Shaping a nanobody against a gamma-glutamylcyclotransferase family protein

The target, a gamma-glutamylcyclotransferase family protein, has the sequence: MLTIYVFVYGTLRAGESNDVARAAEARAIAQPRLIGEATLRGHLYDFGAYPGLVRDDTAQPVRGEVYEMVQALLPVLDEIEEVYPGEVGLFVREVCEIEVDGRRLSCFYYPIHADRATGLPRIESGDWVDHDRVRRERSTQ

The starting nanobody is: QLQLVESGGGLVQAGGSMRLSCAASRNIEDYRVGWHRQAPGKQRELVAKIIGKVTLYADSVKGRFTISRDNTKNTVYLQMNSLKVEDTAVYYCAARSNSGLRTYWGQGTQVTVSS

The predicted pose of the binder on its target:
């Protein structure tokens, strides 16, 4: 069984709208295994329902989670992020090196191009889950 | 279920303009909406997509086509200017919610650009 590592920073995170564990369950694919929390330096932008990450090694950390998962789950994540061969899209799939749980892992992740972030608000904390939680609590008042 | 109905297609001369409409059966503010086209004998291709306030265009139409959304009418538009014979195709509207995996498609509208 081939496995991969994925870094998630937005709606794929635990408890969020596209939670990777729920995505796997919906497709009867083996559950991903949480390796640990990690960060990736960059700018996190707010699209309302989801964030987008622009890499910048000089920026503050963006919080995320690293999962080990079977390779069969990768096409599901691509579908969620609308990453299709030969098609222009908001997100792209890339690989980066992530330090997590005392290990250095090559992880897939889904950044956006910087030109897609023009005029969008920044999530200064770098933490989508905290930002989304505060937003939801505010809307229930 | 989301239903999408395209309208506005027809015959137009090269260099002309045309606006397509995609009327949705319910509010689509939280949907990613795109226009695709399929010319005879070719694969369907993305033409334009609107995701929140962000618009994306295929290179072949950039600068000539504009996608826009009117959430009060549950409608997405494709304004097509400087039309070329190569733009002849059936144009389809497609939508997917931000948190779902299902894509809903309209039945398409024919655009024919004559020289």
């Amino acid at each position: 069984m081939l496995t991969i590592y994925v870094f998630v920073y937005g709606t794929l995170r635990a408890g969020e709208s596209n939670d990777v564990a729920r995505a796997a369950e919906a497709r009867a694919i083996a559950q991903p295994r949480l390796i640990g929390e990690a960060t990736l330096r960059g700018h996190l932008y707010d699209f309302g329902a989801y964030p987008g990450l622009v890499r910048d090694d000089t920026a503050q950390p963006v919080r995320g989670e690293v999962y080990e998962m079977v390779q069969a789950l990768l096409p599901v994540l691509d579908e969620i992020e609308e990453v299709y061969p030969g098609e222009v899209g908001l997100f792209v799939r890339e690989v980066c090196e992530i330090e997590v749980d005392g290990r250095r892992l090559s992880c897939f992740y889904y950044p956006i191009h910087a030109d897609r972030a023009t005029g969008l608000p920044r999530i200064e904390s770098g933490d989508w889950v905290d930002h989304d939680r505060v937003r939801r609590e505010r809307s229930t008042q | 279920q989301l239903q999408l109905v395209e309208s506005g297609g027809g015959l137009v001369q090269a260099g002309g303009s045309m606006r397509l409409s995609c009327a949705a059966s319910r509010n689509i503010e939280d949907y990613r909406v795109g226009w695709h086209r399929q010319a005879p004998g070719k694969q369907r291709e993305l033409v334009a997509k609107i995701i929140g306030k962000v618009t994306l265009y295929a290179d072949s139409v950039k600068g000539r086509f504009t996608i826009s959304r009117d959430n009060t009418k549950n409608t997405v538009y494709l304004q097509m200017n400087s039309l070329k014979v190569e733009d002849t195709a059936v144009y389809y509207c497609a939508a997917r919610s931000n948190s779902g995996l299902r894509t809903y498609w309209g039945q398409g509208t024919q655009v024919t650009v004559s020289s």

The site combines the target's acidic E79, E82 and E87 with its aromatic F47 and Y50 and aliphatic I80, V88 and L90. The binder initially meets the acids with R32, K49 and R96, and the nonpolar surfaces with I51, V54, L56 and L101. Numbering runs sequentially along each chain, not by an antibody scheme.

All structures and effects of substitutions here are inferred from computer predictions, not measured. Each step alters the best binder so far, called the incumbent.

Step 1 changes V to Q at position 54, L to T at 56 and L to W at 101, and is predicted to diminish binding sharply. The original side chains rest on the target's F47, the V88 to L90 loop and I80, respectively. The variant has no reliable placement; added polarity, added bulk or both may spoil the fit.

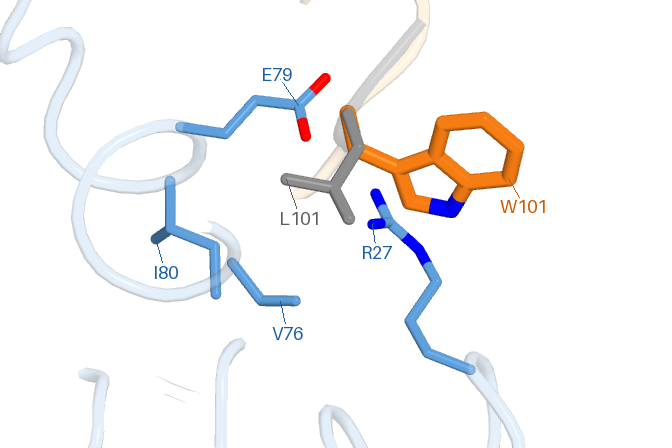
L to W at 101, overlaid on the incumbent's pose near target R27, V76, E79 and I80, with the old side chain gray, the new orange and target residues blue. Throughout, dashed lines are the polar contacts of just the one model drawn; the description keeps to bonds found in a majority of the models.

Step 2 substitutes N to D at position 98 and S to T at 99. Predicted binding diminishes. The binder's T99 still touches target S17, but D98 keeps only target Y50, losing A49 and a backbone hydrogen bond to N18. A negative charge may be unwelcome at this acidic site.

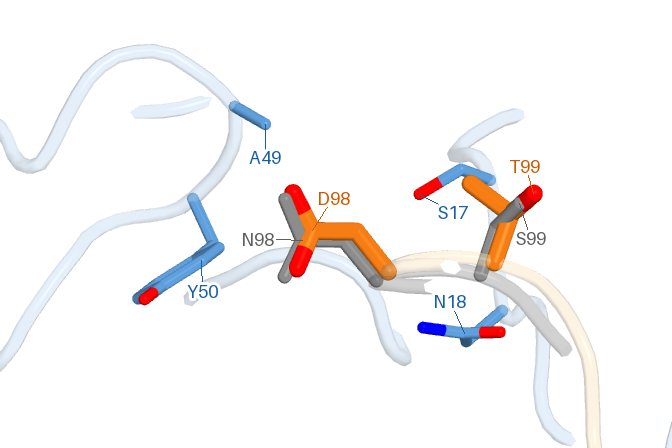
N to D at 98 and S to T at 99, with target S17, N18, A49 and Y50.

Step 3 pairs R to K at position 96 with N to D at 98, which is also predicted to diminish binding. The incumbent's R96 hydrogen-bonds to the target backbone at E79 and I80. Lysine keeps the charge without arginine's broad hydrogen-bonding group, but the pose is uncertain and D98 could be responsible.

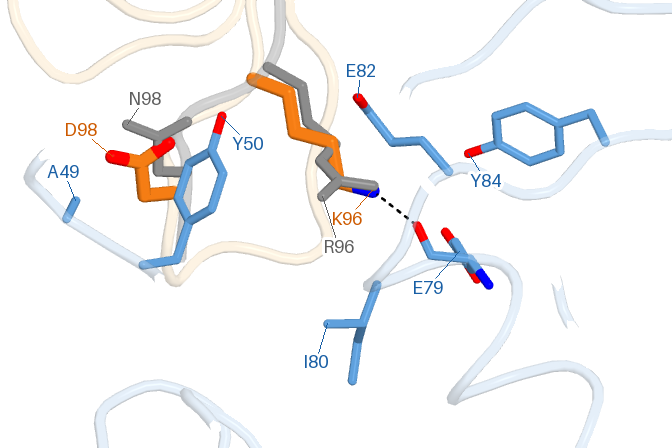
R to K at 96 and N to D at 98, with target Y50, E79, I80 and E82.

In step 4, R to N at position 32, Y to H at 57 and S to D at 99 greatly diminish predicted binding. No dependable complex emerges. The binder's Y57 only grazes target V88, so a likelier cause is losing the salt bridge from R32 to target E82 while adding an acid.

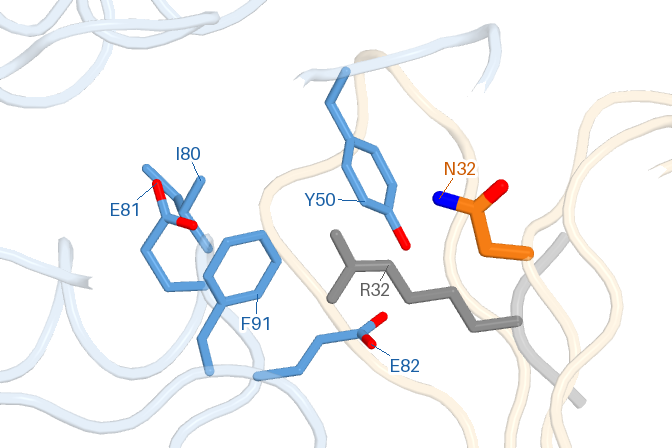
R to N at 32, with target Y50, I80, E81 and E82.

Step 5 makes L to A at position 56, R to E at 96 and L to A at 101. Binding is predicted to diminish steeply, and the pose is unresolved. Alanines probably cannot cover the surfaces the leucines did, and glutamate would face repulsion from target E79 and E82.

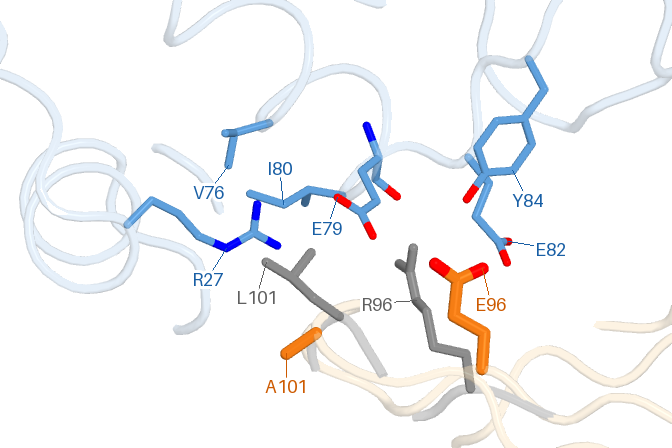
L to A at 101 and R to E at 96, overlaid on the incumbent's pose near target E79, I80 and E82.

Step 6 brings K to S at position 49, I to T at 51 and N to G at 98, strongly diminishing predicted binding. The incumbent's K49 forms salt bridges with target E82 and E87, while I51 lies against target Y50 and L90. Lost charge and nonpolar surface may explain why the variant cannot be placed reliably.

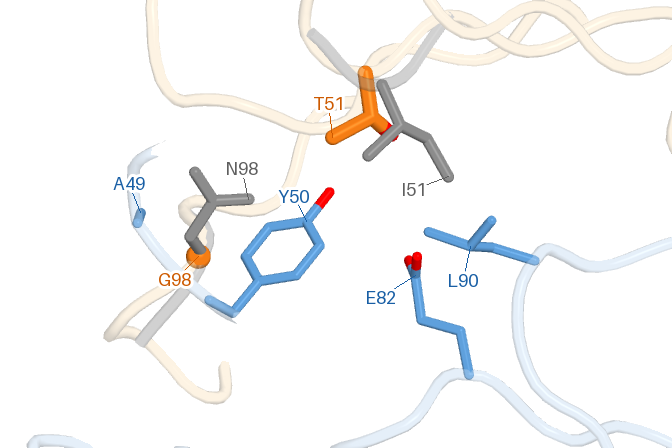
N to G at 98 and I to T at 51, overlaid on the incumbent's pose near target A49, Y50, E82 and L90.

Step 7 changes K to P at position 53 and G to S at 100, and is predicted to boost binding. Neither original residue holds a steady contact, nor does S100, but P53 now meets target L120. The binder's R96 also gains a salt bridge to target E82 while ceasing to pack against I80. Proline's nonpolar ring suits a leucine neighbour and may stiffen CDR2, though its effect is not isolated. Both substitutions enter the incumbent.

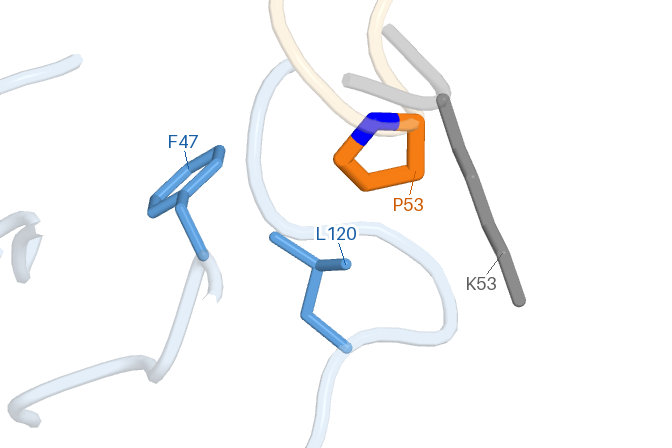
K to P at 53, with target F47 and L120.

Step 8 combines Y to W at position 57, R to H at 96 and S to R at 99. Predicted binding diminishes greatly, with no trustworthy pose. Histidine, shorter and mostly neutral, is unlikely to preserve the salt bridge to target E82, and the larger residues at 57 and 99 may crowd formerly glancing contacts.

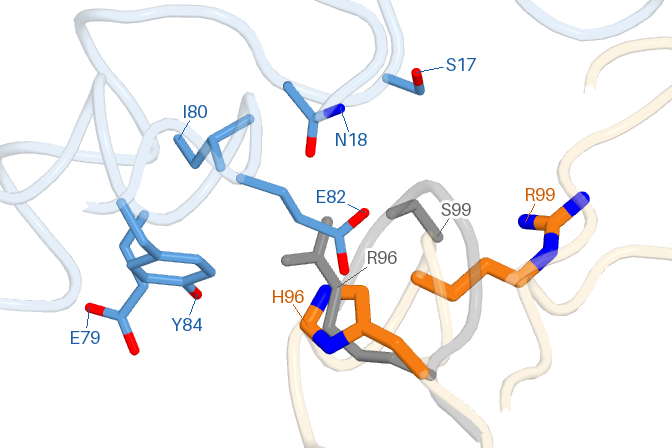
R to H at 96 and S to R at 99, overlaid on the incumbent's pose near target S17, N18, E79 and E82.

In step 9, I to A at position 51, V to F at 54 and S to V at 99 are predicted to diminish binding severely. They reshape the surface facing target Y50, L90 and F47 and remove a hydroxyl near S17. Without a settled pose, contacts cannot tell us which matters.

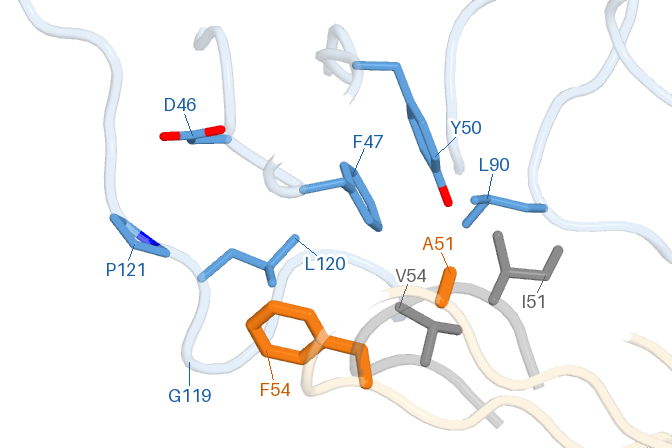
V to F at 54 and I to A at 51, with target F47, Y50, L90 and L120.

Step 10 makes R to H at position 32, N to S at 98 and L to K at 101. Modelled binding diminishes sharply, leaving the placement unclear. Plausibly, histidine forfeits the salt bridge to target E82, and lysine suits target I80 less well than leucine does.

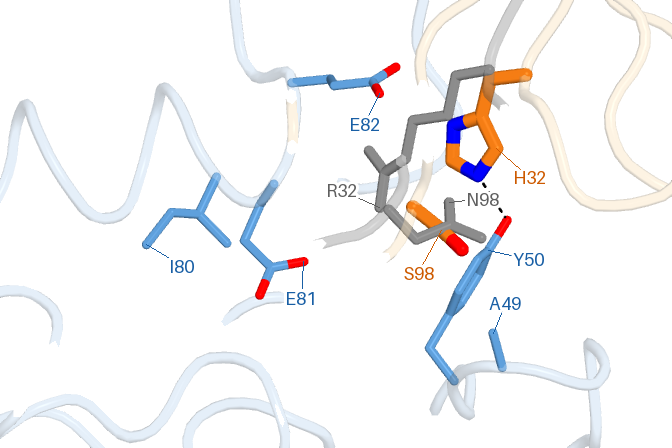
R to H at 32 and N to S at 98, with target A49, Y50, I80 and E82.

Step 11 brings I to A at position 51, N to F at 98 and R to E at 102, boosting predicted binding. The binder's A51 trades packing against target Y50 and L90 for a backbone hydrogen bond to Y50. Its F98 retains the backbone hydrogen bond to target N18 and lies against A49 and Y50, a sensible setting for an aromatic ring. Position 102 has no lasting contact before or after.

Elsewhere, binder R32 gains a hydrogen bond to the backbone of target I80, and P53 reaches target F47. All three substitutions join the incumbent, with credit unassigned. Alanine at 51, also present in step 9, is evidently acceptable in this company.

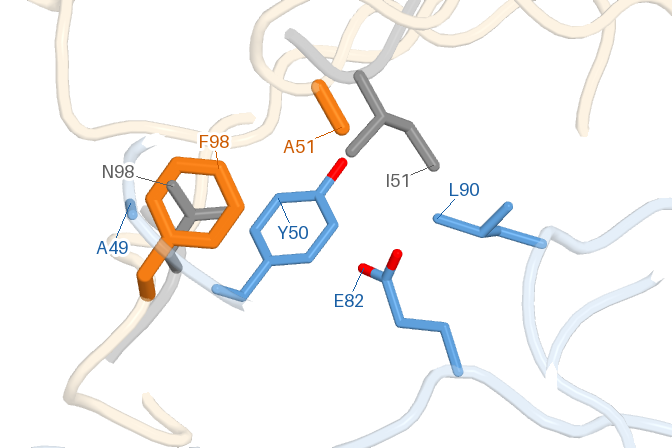
N to F at 98 and I to A at 51, with target A49, Y50, E82 and L90.

Step 12 substitutes P to G at position 53, V to F at 54 and S to V at 99. Binding is predicted to diminish greatly. Glycine loses proline's contacts with target F47 and L120. The binder's F54 leaves F47 for target G89, L90 and R116, while its L56 loses L90 and R116, suggesting that the ring displaces its neighbour. Binder L46 also loses target E87, and V99 only brushes the target. New contacts, from binder D30 to target A49 and from R96 to target Y84, apparently do not compensate.

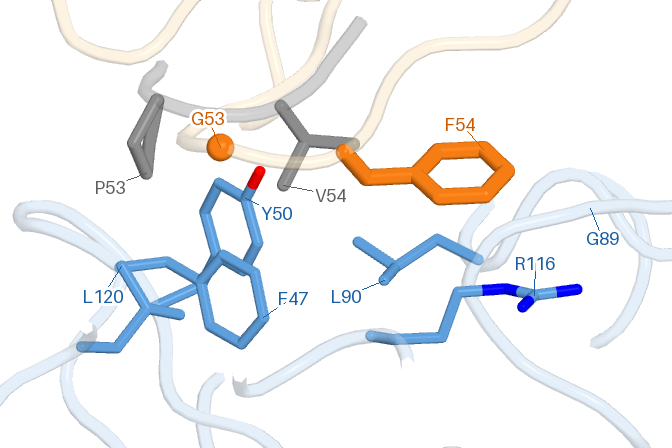
V to F at 54 and P to G at 53, with target F47, G89, L90, R116 and L120.

In step 13, L to I at position 56, R to Y at 96 and F to R at 98 strongly diminish predicted binding. No convincing pose remains. The binder gives up a cation beside target E82 and a ring against Y50, and isoleucine's different branching may fit the target's V88 to L90 loop poorly.

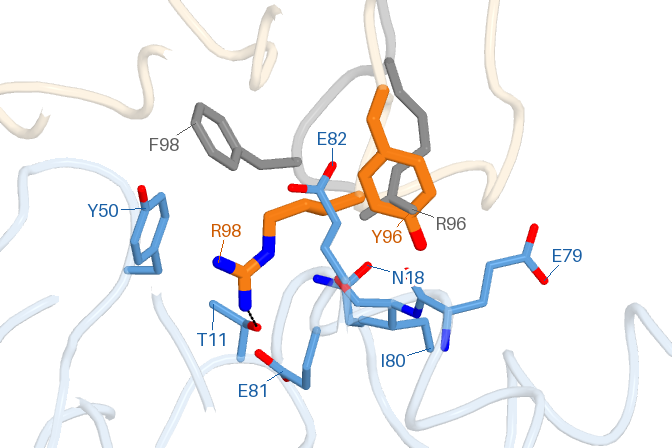
F to R at 98 and R to Y at 96, with target N18, Y50, E79 and E82.

Step 14 changes E to D at position 29, G to S at 52 and T to V at 103, and is predicted to boost binding. None of these positions had a steady contact, and now only S52 skims target F47 and Y50. The binder's R96 exchanges its hydrogen bonds to the target backbone for a salt bridge with E79, and its L101 gains target V76. The benefit may be indirect; the contacts do not identify its source. This variant becomes the incumbent.

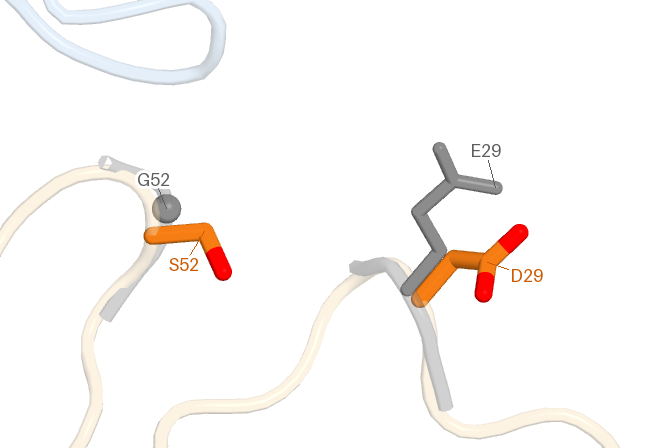
G to S at 52 and E to D at 29, with no target residue near enough to draw.

Step 15 makes R to P at position 32, S to I at 99 and L to I at 101. Predicted binding diminishes steeply, and the variant has no credible placement. Proline cannot reproduce arginine's bonds to target I80 and E82, and isoleucine may fit poorly where L101 nestles against target R27, V76, E79 and I80.

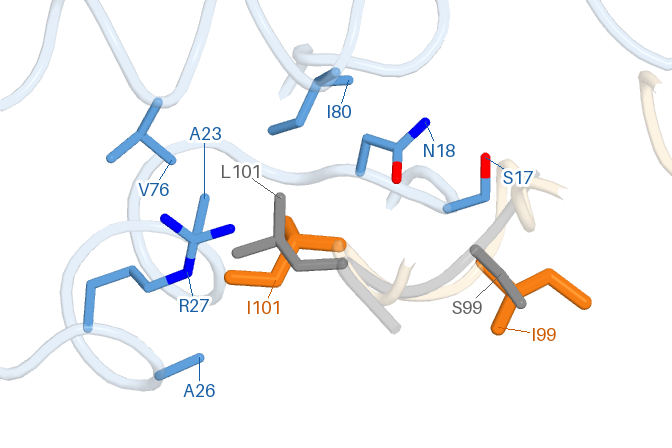
L to I at 101 and S to I at 99, with target S17, N18, R27, V76 and I80.

The best design carries the substitutions of steps 7, 11 and 14, which together are predicted to boost binding greatly over the start, with a confidently modelled interface. Its sequence is: QLQLVESGGGLVQAGGSMRLSCAASRNIDDYRVGWHRQAPGKQRELVAKIASPVTLYADSVKGRFTISRDNTKNTVYLQMNSLKVEDTAVYYCAARSFSSLEVYWGQGTQVTVSS

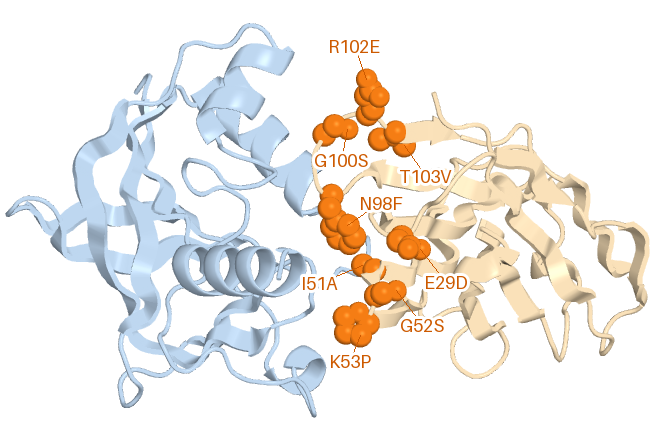
The final complex, with the target pale blue, the binder pale orange and side chains that differ from the start as orange spheres.

The predictions favor a binder that answers the target's acids with long, positive side chains: R32, K49 and R96 converge on target E82, and R96 also pairs with E79. Around them they favor fitted nonpolar residues: P53 and V54 at target F47, L56 along the V88 to L90 loop, F98 against Y50, and L101 by V76 and I80. Small residues serve at binder position 51, whose backbone bonds to target Y50, and at 99, beside target S17, while framework L46 rests on target E87.

Because substitutions come in groups, the warnings apply to combinations. The predictions disfavor those that replace the binder's R32, K49 or R96, alter its leucines at 56 and 101, put aspartate at 98, or enlarge positions 54 and 99. They favor keeping that charged centre and its nonpolar rim while refining nearby positions, including ones with little direct contact.